# Shaping a minibinder against a bacterial phosphoesterase

The target is a bacterial phosphoesterase, an enzyme that hydrolyses phosphate esters, shown here possibly as a single domain.

Target sequence: MRIVVVSDTHLSTVTSDLKQIAGEFFSDADLVIHLGDWESIDVYNYLKKYPLIGVAGNADPPELKKLLPYKRQIKIGGYRLGIIHGHGASFDLVRRLRKEFTNVDAVLFGHTHEPYQSRDGGIWWVNPGSLFMGRSGVERSLVILTLENQIKVELVLL

Starting minibinder, 87 residues: MTERLKKIRKIIKEFAKKTGLKITPKQMRWLITYLDIFVDNDEFIESDIDVIISAMEQGKGAPYSEKEKKKFIKLFKKILKFLKKNK

In silico complex, binder last:
Amino acid sequence: MRIVVVSDTHLSTVTSDLKQIAGEFFSDADLVIHLGDWESIDVYNYLKKYPLIGVAGNADPPELKKLLPYKRQIKIGGYRLGIIHGHGASFDLVRRLRKEFTNVDAVLFGHTHEPYQSRDGGIWWVNPGSLFMGRSGVERSLVILTLENQIKVELVLL
Amino acid sequence: MTERLKKIRKIIKEFAKKTGLKITPKQMRWLITYLDIFVDNDEFIESDIDVIISAMEQGKGAPYSEKEKKKFIKLFKKILKFLKKNK
Repeated sequence: MRIVVVSDTHLSTVTSDLKQIAGEFFSDADLVIHLGDWESIDVYNYLKKYPLIGVAGNADPPELKKLLPYKRQIKIGGYRLGIIHGHGASFDLVRRLRKEFTNVDAVLFGHTHEPYQSRDGGIWWVNPGSLFMGRSGVERSLVILTLENQIKVELVLL
Repeated sequence: MTERLKKIRKIIKEFAKKTGLKITPKQMRWLITYLDIFVDNDEFIESDIDVIISAMEQGKGAPYSEKEKKKFIKLFKKILKFLKKNK
């Protein structure tokens, strides 16, 4: 099972860059996960043509926050995934987010615009970075998550 | 296919027959494949239904009417009820 994980698009409208990335990476995905900070319902409406799961981020408008949950836990591909945008300072974010979930194999989060992957206590912690708005000195990125006999995390720099 | 997913398939077929909602074999395959991702989950949320309707519209090649969308919403409420009962 191949999952494309993206976050922090921060787009006011559907752009040609979004369409190009979607055509290249999302068209063959079994699932697309967007971790919040879409900033526009137009981005959500465009991406729902793919098999999509999403959560709301802090920058999202009220109509998206009404539609999308703050966090979600799903069982998929034989694994349990915690899905959350995140909040507060990037320092110690993983420790704070651990309190949000129980009995998970991975936690997918955004917010910081910095890619991150680590395994701690048998749990994967994965941030795909920002699809379009990397922090200073950080590339735009996404993650390809492969669910088989183990979880494989692949960072893709754009 | 899991036993839960086979039961969901029956619910869809019976609902479509009762209500006149047309679901092509291609749309049924897509729908079953997508639901298989969530077969072990006890809930669909509103955004999951929204994604499903969008995909079924792509398979149709045209938007559904509001009357047809209401039929899909009723169908997915029946599926959610089934999932909760078989938790």

The site combines hydrophobic strand residues, including target Leu52, Ile53, Ile74 and Ile76, with the basic side chains of Lys48, Arg72 and Lys75. The binder meets it with its second and third helices and their connecting loop.

All structures and outcomes here are computed, and none has been confirmed by experiment. Each variant is compared with the parent sequence, meaning the best design so far.

## 1. P25A/Q58N

The call for P25A/Q58N is improved predicted binding. In the third helix, binder Asn58 keeps the hydrogen bond that glutamine made to the backbone of target Lys49 and also packs against that residue. The shorter amide may fit more snugly, although Ala25, away from the target, could help by steadying the second helix. Both edits are carried forward.

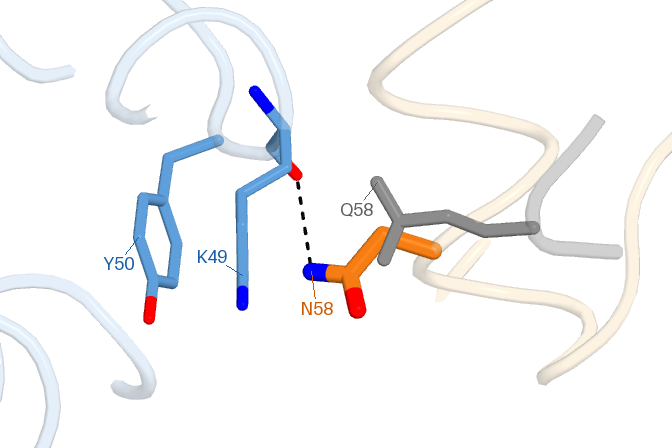
Q58N beside target Lys49 and Tyr50, with the old side chain gray, the new one orange and target residues blue. Each close-up shows one of several predicted models, with close polar atoms joined by dashes; the description keeps to bonds found in a majority of the models.

## 2. D36S/S47V

If D36S/S47V is made, the binder is predicted to bind far worse. Binder Asp36 hydrogen-bonds to the backbone of target Gly77, whereas serine only grazes Lys75. Valine lacks the hydroxyl of binder Ser47 and loses hold of target Leu67, backbone hydrogen bond included. The pose shifts, plausibly because these polar anchors are gone, and the parent stays.

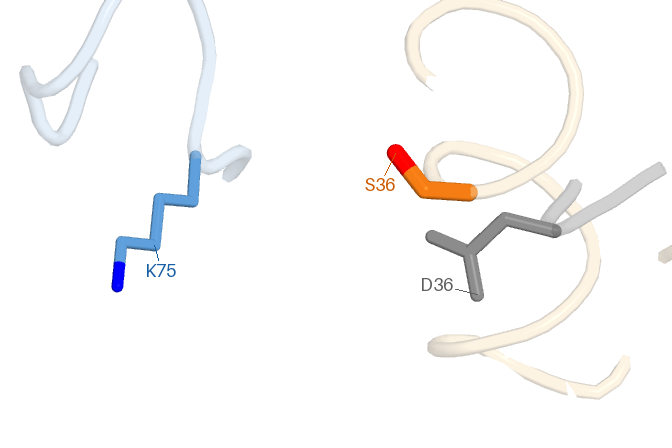
D36S near target Lys75, with the old binder laid onto the new pose.

## 3. T33A/E43D

For T33A/E43D, predicted binding deteriorates sharply. Alanine at binder position 33 gives up threonine's hydrogen bond to the backbone of target Asp30 and its packing on Leu31. Binder Asp43, in the loop, gains a salt bridge and backbone hydrogen bond with target Arg72, but binder Arg29 loses its salt bridge to target Asp28. Neither edit can be singled out, and the pair is dropped.

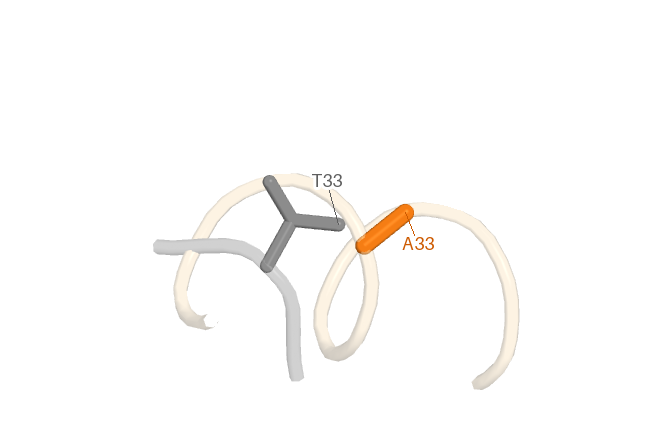
T33A, with the old binder laid onto the new pose and no target residue close enough to draw.

## 4. M1L/I37F

M1L/I37F greatly weakens predicted binding. Binder position 1 has no lasting target contact either way. In the second helix, binder Phe37 trades isoleucine's contact with target Leu31 for Ile53 and Ile74, keeping Ile76. The ring may be too bulky to sit there without disturbing other contacts, such as the lost salt bridge from binder Arg29 to target Asp28. The parent is kept.

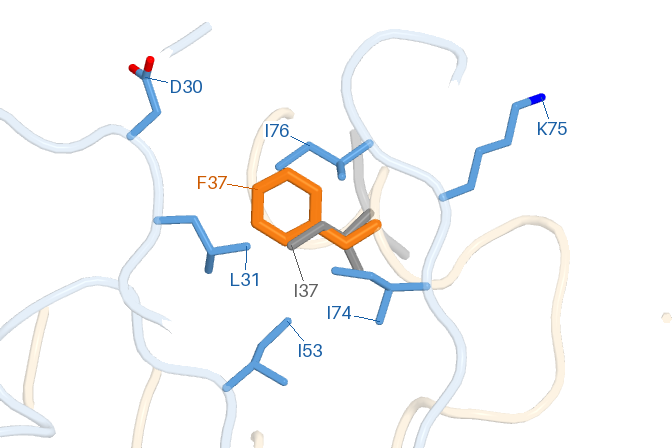
I37F among target Leu31, Ile53, Ile74 and Ile76.

## 5. L5E/Y34Q

With L5E/Y34Q, the binder is expected to bind far worse, and no reliable pose emerges. In the parent, binder Leu5 rests on target Met1, while binder Tyr34 lies against target Pro51 and hydrogen-bonds to the Leu52 backbone. Putting polar side chains at both hydrophobic contacts probably costs too much packing. Neither edit is retained.

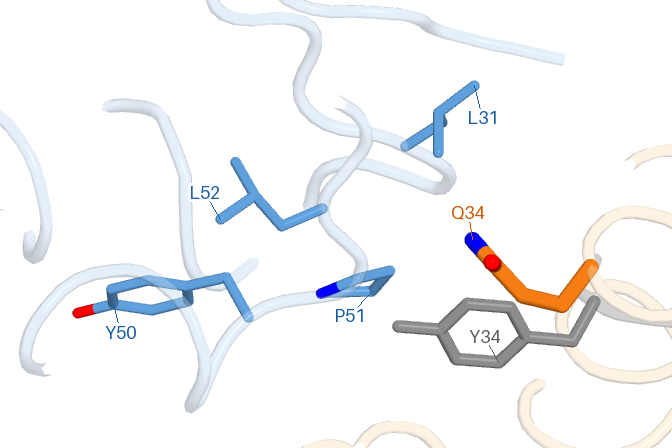
Y34Q near target Tyr50, Pro51 and Leu52.

## 6. D40W/S54E

Relative to the parent, predicted binding falls steeply for D40W/S54E. Binder Trp40 still touches target Lys75, but without aspartate's complementary charge. Binder Glu54 stays against target Lys48 yet loses serine's hydrogen bond to its backbone, and forms no salt bridge in return. Small polar residues appear to suit these lysines better, so the parent stands.

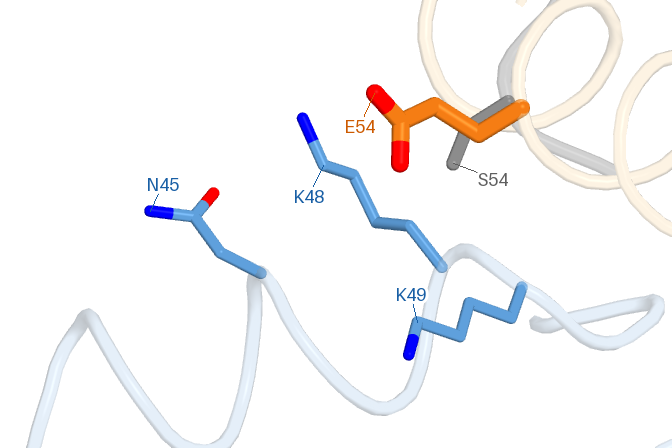
S54E beside target Asn45, Lys48 and Lys49.

## 7. I45D/V51F

The prediction for I45D/V51F is much weaker binding, with no trustworthy pose. The parent's Ile45 packs against target Pro69 and Arg72, and its Val51 nestles among target Tyr44, Lys48 and Leu52. Aspartate offers little packing surface, and phenylalanine may overfill the space valine occupies. Both edits are discarded.

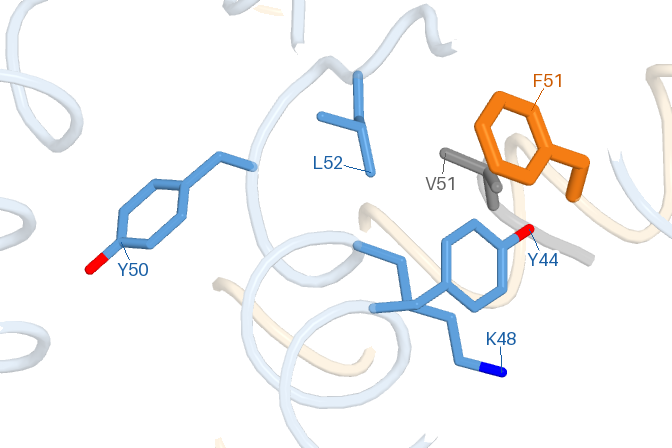
V51F near target Tyr44, Lys48 and Leu52, with the variant laid onto the earlier design's pose.

## 8. M1Y/R29Y

If M1Y/R29Y is introduced, modelled binding becomes far worse. Binder position 1 again stays clear of the target. Binder Arg29 forms salt bridges with target Asp28 and Asp30, whereas uncharged tyrosine makes no steady contact, and neighbouring binder Trp30 loses its hold on target Ala29 and Tyr50. Losing the cation at this acidic loop is the likely cause. The parent remains.

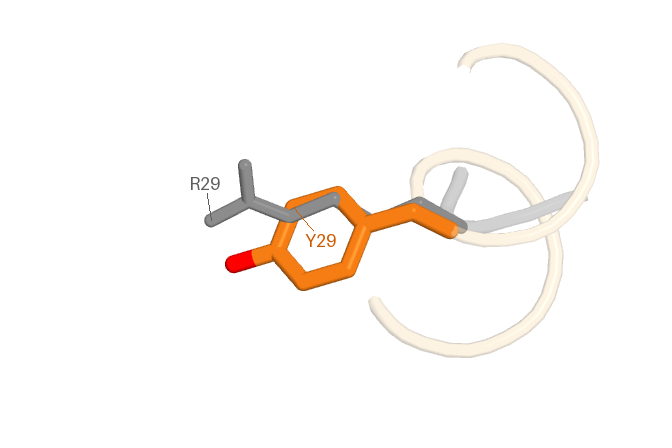
R29Y, with the old binder laid onto the new pose and no target residue near enough to show.

## 9. T19A/I45R

For T19A/I45R, predicted binding improves. Binder Arg45 keeps isoleucine's packing on target Pro69, gives up Arg72 and adds a hydrogen bond to the Leu67 backbone. Arginine suits such a loop, with a long stem for packing and a tip that can reach backbone carbonyls. Binder Ala19 makes no lasting contact, though it may favor the first helix. This variant becomes the parent.

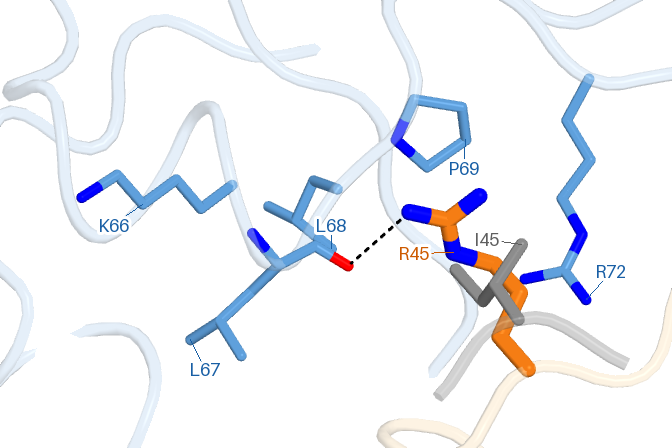
I45R beside target Lys66, Leu67, Pro69 and Arg72.

## 10. T33A/I37V

T33A/I37V strengthens predicted binding. Binder Ala33 now packs on target Asp30 in place of threonine's hydrogen bond, and binder Val37 exchanges target Leu31 for Ile53 while keeping Ile74 and Ile76. Smaller side chains may let the second helix settle closer. T33A also appeared in the much weaker variant 3, so its effect may depend on the accompanying edits. Both edits join the parent.

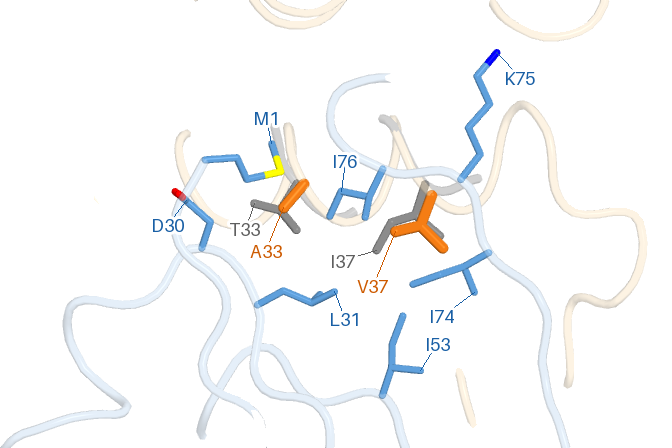
T33A/I37V facing target Asp30, Leu31, Ile53, Ile74 and Ile76.

## 11. F44L/I73V

With F44L/I73V, the binder is predicted to bind far worse. Neither binder position, in the loop and fourth helix respectively, steadily touches the target before or after, so direct contacts do not explain this. Shrinking both may loosen the binder's own core, and binder Arg29 does lose its bonds to target Asp28. The edits are set aside.

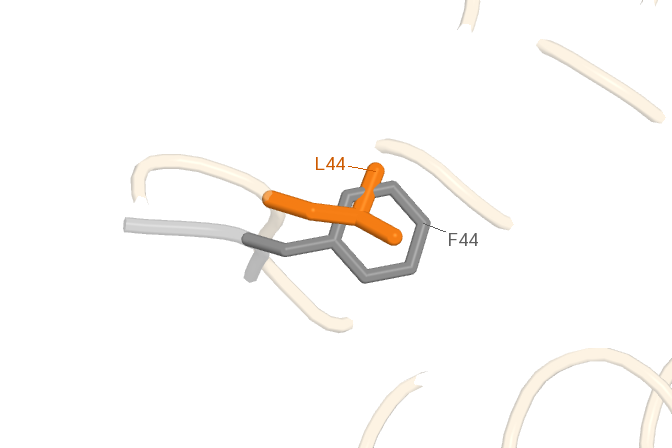
F44L, with no target residue close enough to draw.

## 12. K26Q/Y34L

Predicted binding is essentially unchanged by K26Q/Y34L. Binder position 26 only brushes target Ser27 with either side chain. Binder Leu34 preserves the packing on target Pro51 but loses the hydrogen bond to Leu52, suggesting that this bond is dispensable, perhaps offset by a new salt bridge from binder Glu43 to target Arg72. The parent stays.

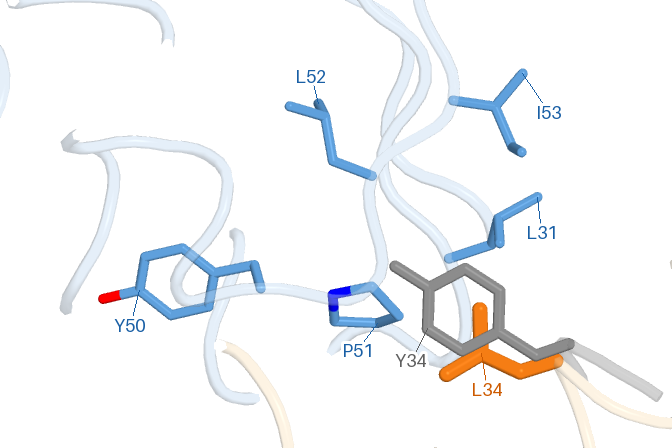
Y34L near target Pro51, Leu52 and Ile53.

## 13. Y34M/R45K

The call for Y34M/R45K is greatly weakened predicted binding. Like leucine, binder Met34 keeps target Pro51 and loses the Leu52 bond. Binder Lys45 barely reaches target Pro69 and loses arginine's hydrogen bonds to the Lys66 and Leu67 backbones. Since leucine was tolerated, R45K is the likelier culprit, though it is not tested alone. Neither edit is kept.

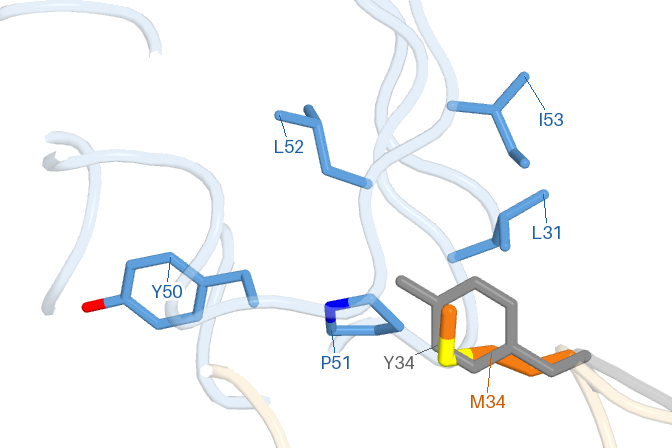
Y34M near target Pro51, Leu52 and Ile53.

## 14. K26Q/L75F

If K26Q/L75F is made, the binder is expected to bind about equally well. Binder Gln26 this time hydrogen-bonds to the backbone of target Ser27, while binder position 75, in the fourth helix, stays off the interface. An exposed hydrogen bond may add little because water competes for it. The parent is unchanged.

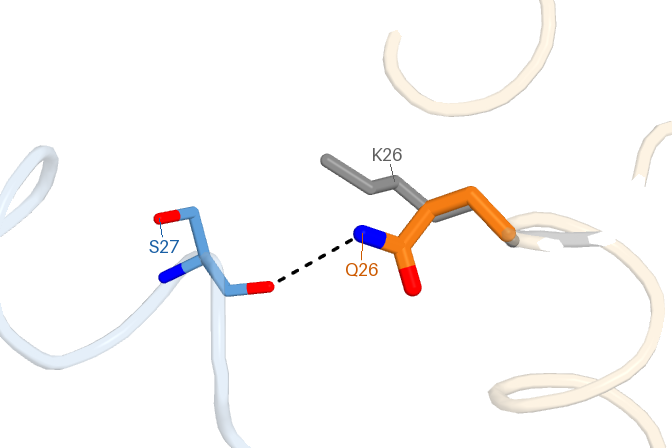
K26Q beside target Ser27.

## 15. R29K/W30I

For R29K/W30I, predicted binding drops sharply and the pose becomes uncertain. The parent's Arg29 bridges target Asp28 and Asp30, while its Trp30 covers target Asp30, Tyr50 and Pro51 and hydrogen-bonds to the Ala29 backbone. Lysine keeps the charge without arginine's forked tip, and isoleucine lacks tryptophan's broad ring and donor. Either loss could matter, and both edits are dropped.

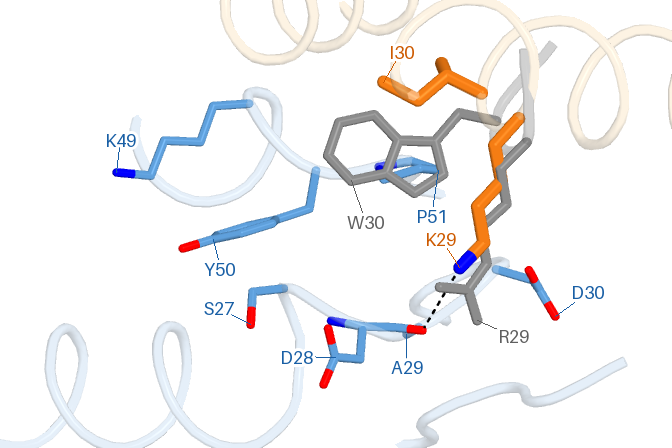
R29K/W30I beside target Asp28, Ala29, Asp30, Tyr50 and Pro51.

## 16. A33R/V51S

A33R/V51S is predicted to weaken binding greatly. Binder Arg33 gains a salt bridge to target Asp30, but binder Arg29 loses its bridge to Asp28, so the arginines may compete. Binder Ser51 hydrogen-bonds to target Tyr44 while surrendering valine's packing on Tyr44, Lys48 and Leu52. The new polar bonds apparently cannot repay these losses, and the parent is retained.

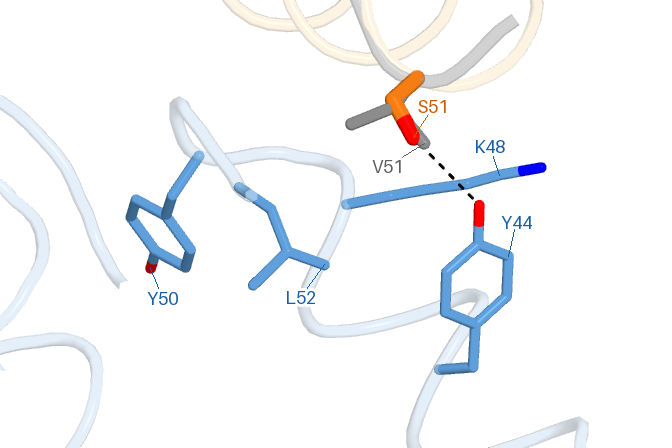
V51S near target Tyr44, Lys48 and Leu52.

## What this target wants from a binder

The best design is variant 10, carrying T19A/P25A/T33A/I37V/I45R/Q58N. It is predicted to bind far better than the start, with a confidently modelled interface.

Final sequence: MTERLKKIRKIIKEFAKKAGLKITAKQMRWLIAYLDVFVDNDEFRESDIDVIISAMENGKGAPYSEKEKKKFIKLFKKILKFLKKNK

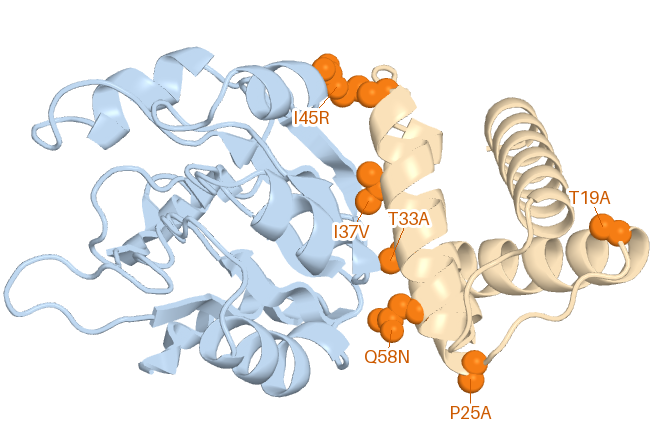
The final complex, with the target pale blue, the binder pale orange and side chains that differ from the start as orange spheres.

Because edits came in pairs, each positional preference is an inference. On the binder's second helix, the predictions favor Arg29 against target Asp28 and Asp30, Trp30 over target Tyr50 and Pro51, and tyrosine or leucine at 34 against Pro51. They also favor small Ala33 together with Val37, which fits target Ile53, Ile74 and Ile76.

In the loop, they favor arginine at binder position 45, reaching the backbone of target Lys66 and Leu67. On the third helix, compact, hydrophobic Val51 suits target Tyr44, Lys48 and Leu52. Short polar side chains complete the interface: binder Asp36, Ser47, Ser54 and Asn58 bond to the target's backbone, while binder Asp40, Asp48 and Asp50 pair with target Lys75, Arg72 and Lys48 respectively.

The predictions argue against aromatic bulk at binder positions 37, 40 and 51, polar replacements at 5, 34 and 51, lysine in place of either interface arginine, and shrinking Phe44 and Ile73 together. A new salt bridge is no guarantee of stronger predicted binding when established contacts are lost along the way.